# Designing a minibinder for an anti-sigma factor antagonist

A phenylalanine on a loop, flanked by acidic residues and hydrophobic helix faces, marks this site on a Streptomyces anti-sigma factor antagonist. All structures and binding outcomes here come from prediction, and none from experiment.

Target sequence: MVTVLPDFAPPSRVYRAHGHTVLALCGEIDIATAAEVVPYLEAVTAPYEPKVVIDLTAVTFFDCSGLRLLSAARRRVTARHGSLTVVCAHPFTLRILALSGLGPALRLVPTLEDAVRPPAPPAPRAAAEPGGGTPACDGRARRHTAADSG

Starting minibinder, 92 residues: QLSFPEEIFNFDKNYSKEFSIGDNNFKAKKSKDGNSIEIEYKTSRGYSIKYKAEKEDGTVKAYIKEYKGNKKYIKSPPKSFIFTQFIILLAR

This is the structural model for those sequences.
Amino acid sequence: MVTVLPDFAPPSRVYRAHGHTVLALCGEIDIATAAEVVPYLEAVTAPYEPKVVIDLTAVTFFDCSGLRLLSAARRRVTARHGSLTVVCAHPFTLRILALSGLGPALRLVPTLEDAVRPPAPPAPRAAAEPGGGTPACDGRARRHTAADSG
Amino acid sequence: QLSFPEEIFNFDKNYSKEFSIGDNNFKAKKSKDGNSIEIEYKTSRGYSIKYKAEKEDGTVKAYIKEYKGNKKYIKSPPKSFIFTQFIILLAR
């Protein structure tokens, strides 16, 4: 029996922001790390009418294995009559999304703020979002807001 | 739908290209028989994945030929997604 120590970290956190469930990914998304994300992706897309944001801000590499994740998220959200927004500004990742044809089918925005902003007419915004900062790539998902009480 | 750029199969028999994005290394190489091309990448975490695209009777198939890492969790992407790994070679 050969034991292989894990050489990658799972996504750093899942949290709530302005009525959306955010799945924040970090580091390299390849075939191995994408497999570790699947349970989290299934969890955030499971509710009826889910409002999901997949935040790629802290992702430094994203290959075609990550396309499988996003495609699955889109299918699951559509089947449950929800919404999916992807946060990405990284040029290489955006190129992969464009080449695949998946990017045009997604709601892509450059920032988390844009992802959680309603499409209604613009209003002044003055406050920074608490807990919406850069996800930590430390291999823990401790930011679940179980005591959200609204 | 994304189409594989078949001009890659007309590359020189000795075609070889290597580059890096961050700490990830990429190597692309054409097969001796000219009917396939491989691209291997090694992640910053030490896993390596070799993708292969083959031309067969006017169609292209693509798949993971080799993976060195934790195989317990591996699920292959569809071939159309794998094509993105090869189309980048035309822009490099």

Each mutant is made from the running best and compared with it. Residues belong to the binder unless identified as the target's.

## The loops and second helix

Problem: How do the loop mutations Y73K and S76P fare?

Solution: Predicted affinity falls, so the starting design stays. Tyr73 only grazes target Ala35 and Glu36, as Ser76 does target Arg68. The mutant cannot be placed reliably, and these faint contacts do not explain why.

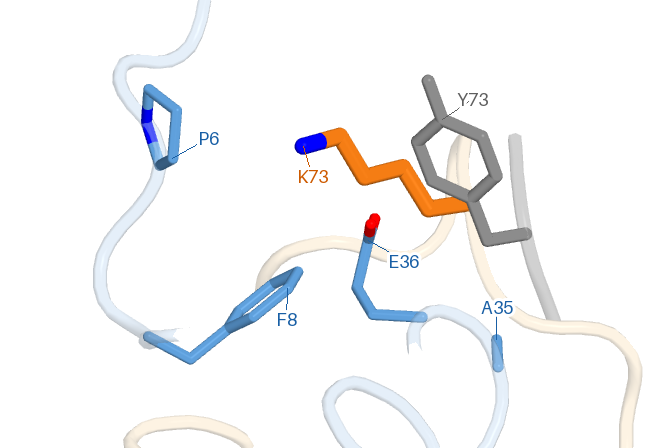
Y73K overlaid on the earlier pose near target Ala35 and Glu36, with the old side chain gray, the new orange and target residues blue. Throughout, dashed lines are the polar contacts of just the one model drawn; a bond that most other predictions lack is treated as absent in the text.

Problem: What follows from P78D in a loop and T84V in the second helix?

Solution: Predicted affinity rises sharply, and both are kept. Position 78 still just brushes target Arg68. Valine replaces threonine's hydroxyl with a methyl against target Leu99 and Ser100, plausibly suiting the leucine. The pose also shifts and Arg45 gains a salt bridge to target Glu36, so neither mutation earns sole credit.

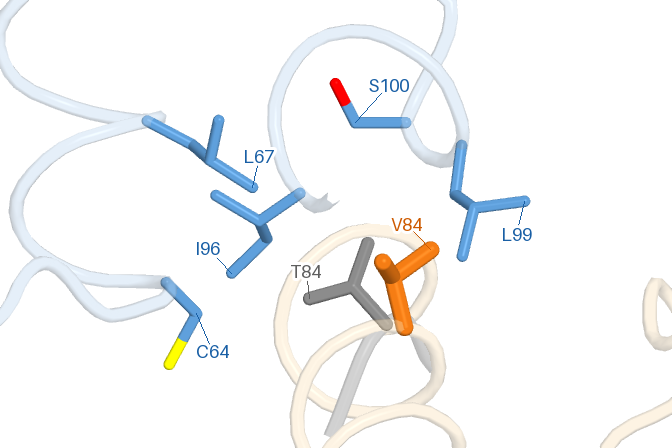
T84V beside target Ile96, Leu99 and Ser100.

Problem: What about I21F in the first strand with Q85F in the second helix?

Solution: The pair scores far below the running best. Ile21 normally meets target Phe92, while Gln85 hydrogen-bonds to the backbone of target Cys64. With no dependable pose for the mutant, the cause remains open.

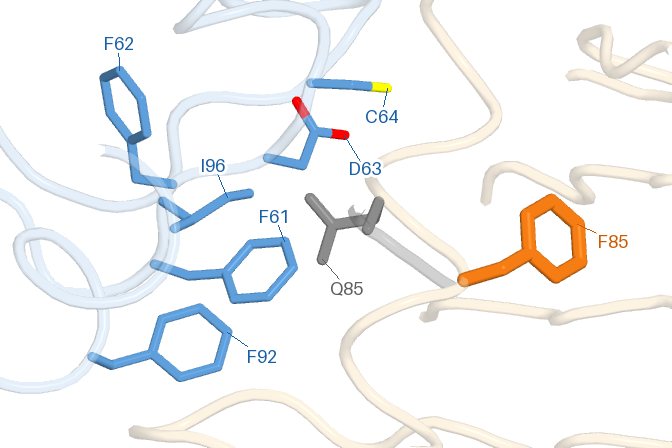
Q85F overlaid on the earlier pose near target Phe61, Asp63 and Cys64.

Problem: How do loop mutations R45V and D78W combine with helix mutation F81L?

Solution: They are predicted to be very harmful, leaving the pose uncertain. Valine cannot reproduce Arg45's salt bridge to target Glu36, and leucine may cover less than Phe81 does around target Cys64, Leu67 and Arg68.

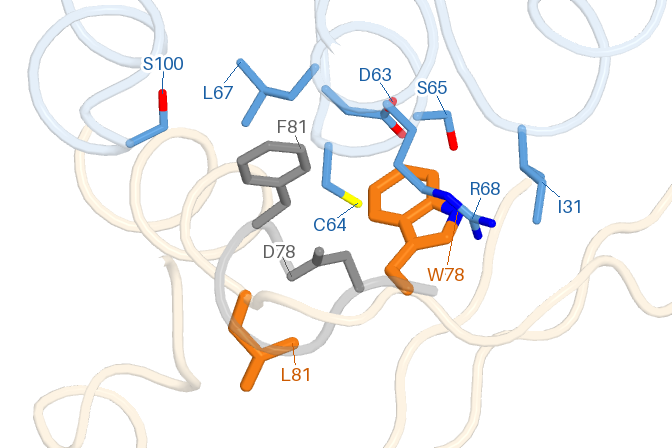
F81L and D78W overlaid on the earlier pose near target Cys64, Leu67 and Arg68.

## Around target Phe61 and Asp30

Problem: What happens with F26I in the second strand and R45M in a loop?

Solution: Predicted affinity decreases greatly, and no trustworthy pose emerges. The mutant gives up both an aromatic ring against target Phe61 and the charge facing target Glu36. Either could matter.

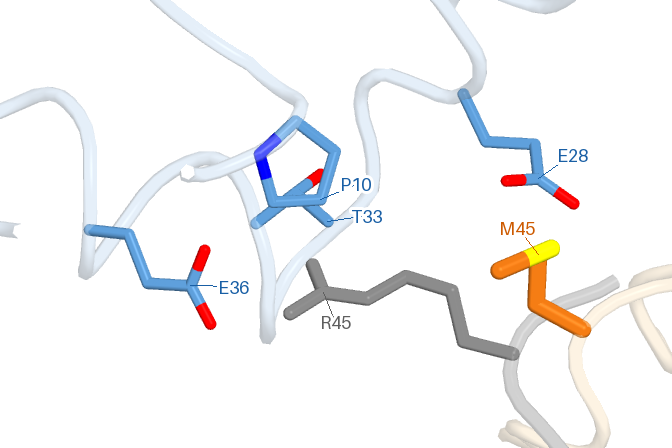
R45M overlaid on the earlier pose near target Thr33 and Glu36.

Problem: And N24W and F26I in the second strand, with Q85H in the helix?

Solution: This is a much poorer predicted binder, with no clear placement. The residues replaced supply hydrogen bonds to target Glu28 (from Asn24) and target Cys64 (from Gln85). Losing Phe26's ring is again a suspect, though not an isolated one.

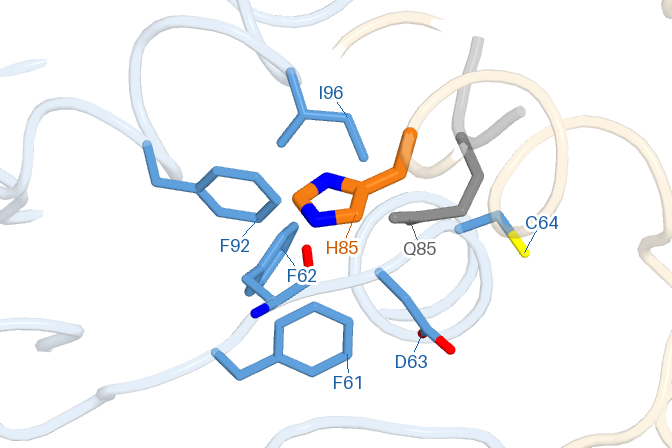
Q85H overlaid on the earlier pose near target Asp63 and Cys64.

Problem: What does Y41R in the third strand do alongside helix mutations S80K and Q85F?

Solution: Predicted affinity increases, and all three carry forward. Where Tyr41 hydrogen-bonds to target Asp30, Arg41 forms salt bridges with target Glu28 and Asp30, keeping contact with target Phe61. Phe85 trades glutamine's hydrogen bond for packing against that same ring, while Lys80 has no steady partner. Charge pairing probably contributes, and Q85F is evidently tolerable in this company.

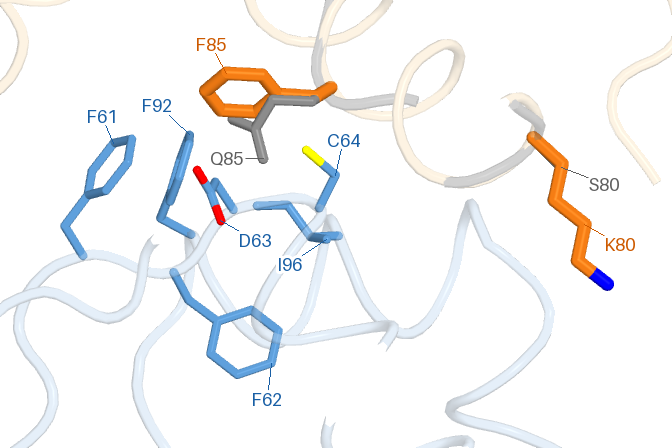
Q85F and S80K, with target Phe61, Asp63 and Cys64.

Problem: How does Y47W in the fourth strand compare?

Solution: It scores below the running best. Tryptophan still touches target Ala32 but loses tyrosine's packing and hydrogen bond with target Asp30, suggesting that the hydroxyl suits this carboxylate.

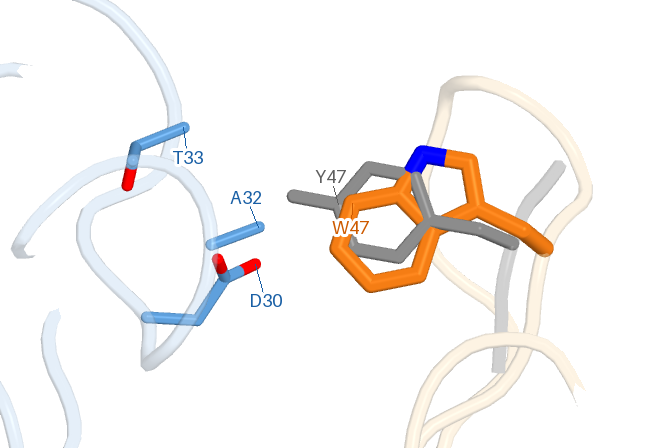
Y47W beside target Asp30 and Ala32.

## Target Phe92 and the binder's outer strands

Problem: What is the effect of I88V in the second helix?

Solution: The mutant is a better predicted binder and becomes the running best. Valine retains target Phe92, Arg95 and Ile96 but lets go of target Leu99, while Phe85 gains target Cys64. The smaller side chain may let the helix settle more comfortably.

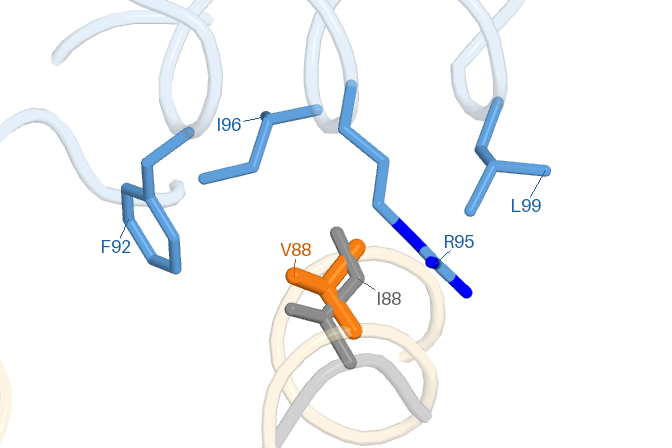
I88V among target Phe92, Arg95, Ile96 and Leu99.

Problem: What comes of K65L in the fifth strand?

Solution: Predicted affinity falls steeply. Neither side chain steadily touches the target, so direct contacts offer no explanation. The effect may be indirect, since nearby Tyr67 loses target Ile31 and Ala32.

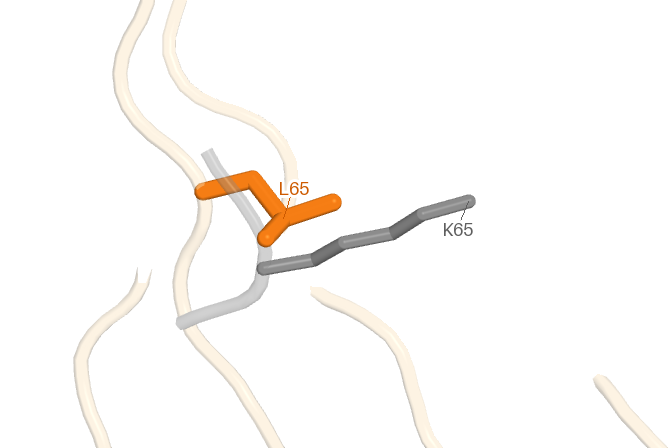
K65L, with no target residue close enough to draw.

Problem: How do the strand mutations I21F and Y47D perform together?

Solution: They are predicted to be harmful. Phe21 reaches beyond target Phe92 to target Phe61 and His90, but Asp47 loses tyrosine's hold on target Asp30 and Ala32. A short, negative side chain probably fits this acidic patch poorly.

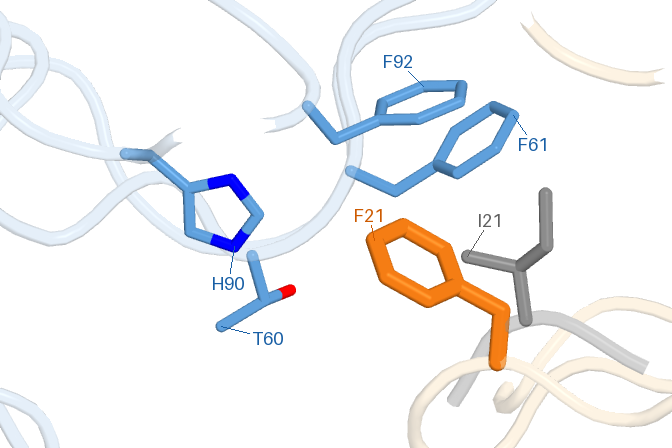
I21F near target Phe61, His90 and Phe92.

Problem: What if I21S is paired with the loop mutation K75D?

Solution: The mutant scores far below the running best. Ser21 loses target Phe92, and the backbone at positions 75 and 76 stops hydrogen-bonding to target Arg68. Despite its opposite charge, Asp75 forms no steady salt bridge there.

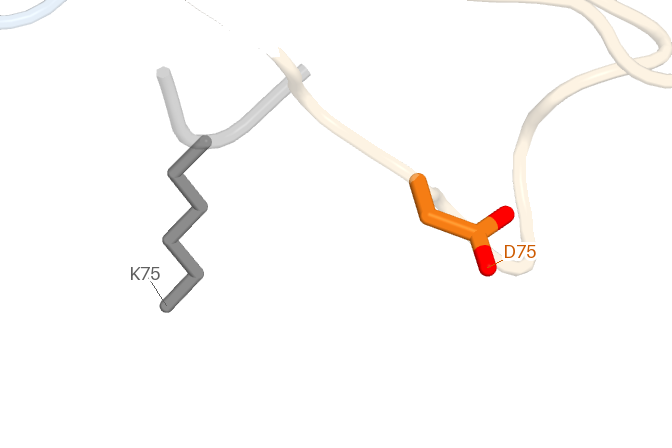
K75D, with the old binder overlaid on the new pose and no target residue near enough to draw.

## Target Cys64 and the acidic loops

Problem: What does the loop mutation P77F bring?

Solution: Predicted affinity decreases. Both residues contact target Cys64, Ser65 and Arg68, but the backbone hydrogen bonds from Lys75 and Ser76 to that arginine disappear. Proline's rigidity may hold the loop in position.

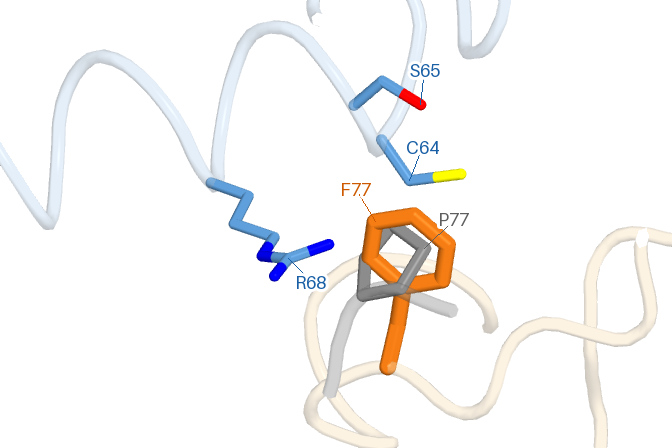
P77F against target Cys64, Ser65 and Arg68.

Problem: How do loop mutations S44V and K68R fare with I49Y in the fourth strand?

Solution: Together they are predicted to be very harmful. Val44 loses serine's hydrogen bonds to target Glu28. Tyr49 gains one to target Asp30 while Tyr47 loses its own, perhaps through competition. Position 68 remains marginal.

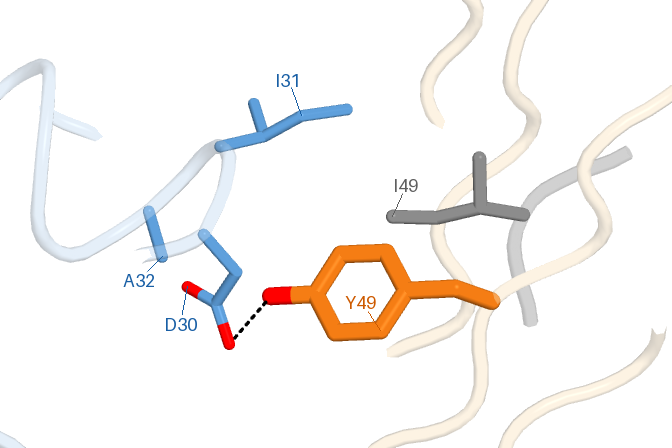
I49Y beside target Asp30 and Ile31.

Problem: What does R41Q in the third strand do alone?

Solution: It makes a far poorer predicted binder. Neutral glutamine keeps contact with target Phe61 but forfeits the salt bridges to target Glu28 and Asp30. This isolated change points to the value of positive charge here.

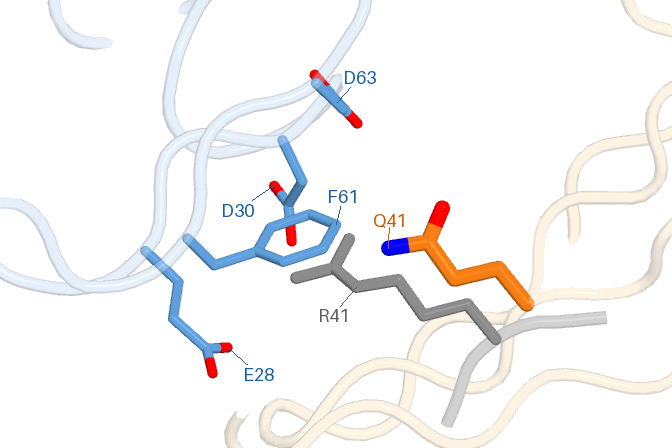
R41Q near target Glu28, Asp30 and Phe61.

Problem: What about Y51F and I64V, in the fourth and fifth strands?

Solution: Predicted affinity falls sharply. Both positions keep their packing partners, but Phe51 cannot hydrogen-bond to target Asp63, and Tyr67 loses target Ile31 and Ala32. The missing hydroxyl is a plausible cause, although the shorter Val64 may contribute.

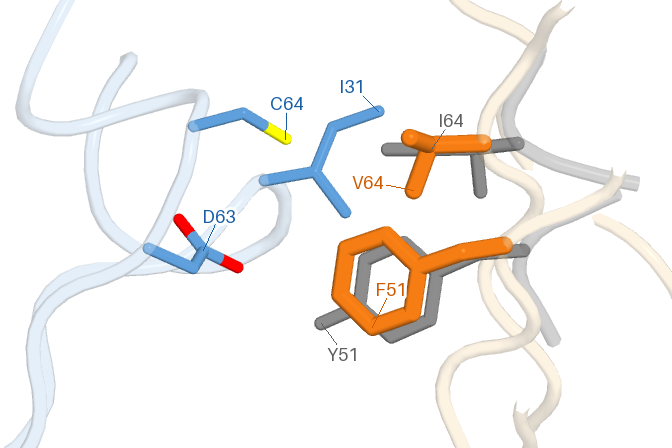
Y51F and I64V near target Ile31, Asp63 and Cys64, with the old binder overlaid on the new pose.

Problem: How does the second helix respond to F81Y and F85Y?

Solution: The pair scores far below the running best. Tyr81 gains a hydrogen bond to target Ser71, yet Tyr85 and Pro77 lose target Cys64. The added hydroxyls may disturb close packing or be costly to bury.

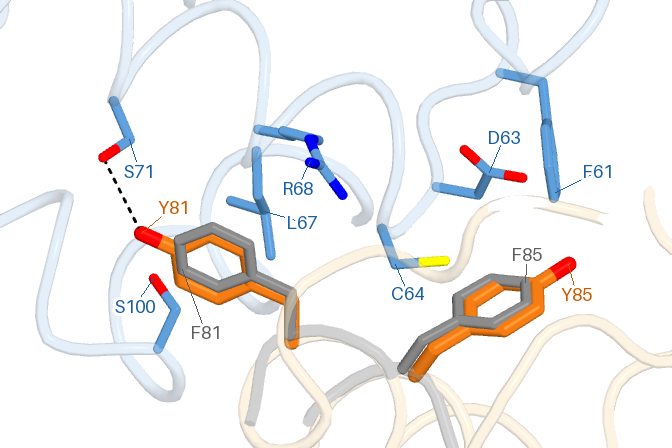
F81Y and F85Y near target Phe61, Cys64 and Ser71.

## The whole interface

The overall best carries Y41R, P78D, S80K, T84V, Q85F and I88V. It is a far better predicted binder than the start, with a confidently modelled interface.

Final sequence: QLSFPEEIFNFDKNYSKEFSIGDNNFKAKKSKDGNSIEIERKTSRGYSIKYKAEKEDGTVKAYIKEYKGNKKYIKSPDKKFIFVFFIVLLAR

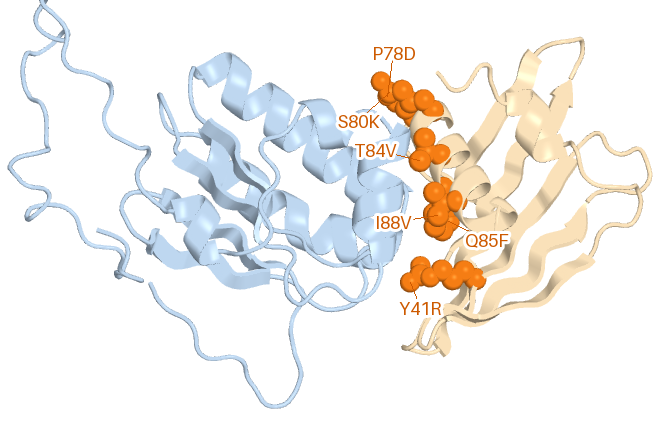
The final complex, with the target pale blue, the binder pale orange and mutated side chains as orange spheres.

The predictions favor positive charge and hydrogen-bond donors facing the acidic loops: Arg41 bridging target Glu28 and Asp30, Asn24 and Ser44 at target Glu28, Tyr47 at target Asp30, and Tyr51 at target Asp63.

Elsewhere they favor nonpolar packing: Phe26 and Phe85 against target Phe61, Phe81 beside target Leu67, Ile21 on target Phe92, and compact valines at 84 and 88 around target Ile96. Pro77 appears to support the loop that meets target Arg68.

They disfavor neutralizing Arg41, swapping Tyr47 for tryptophan, and adding hydroxyls to both Phe81 and Phe85. Leucine at 65 is also disfavored, even though that position makes no steady contact with the target.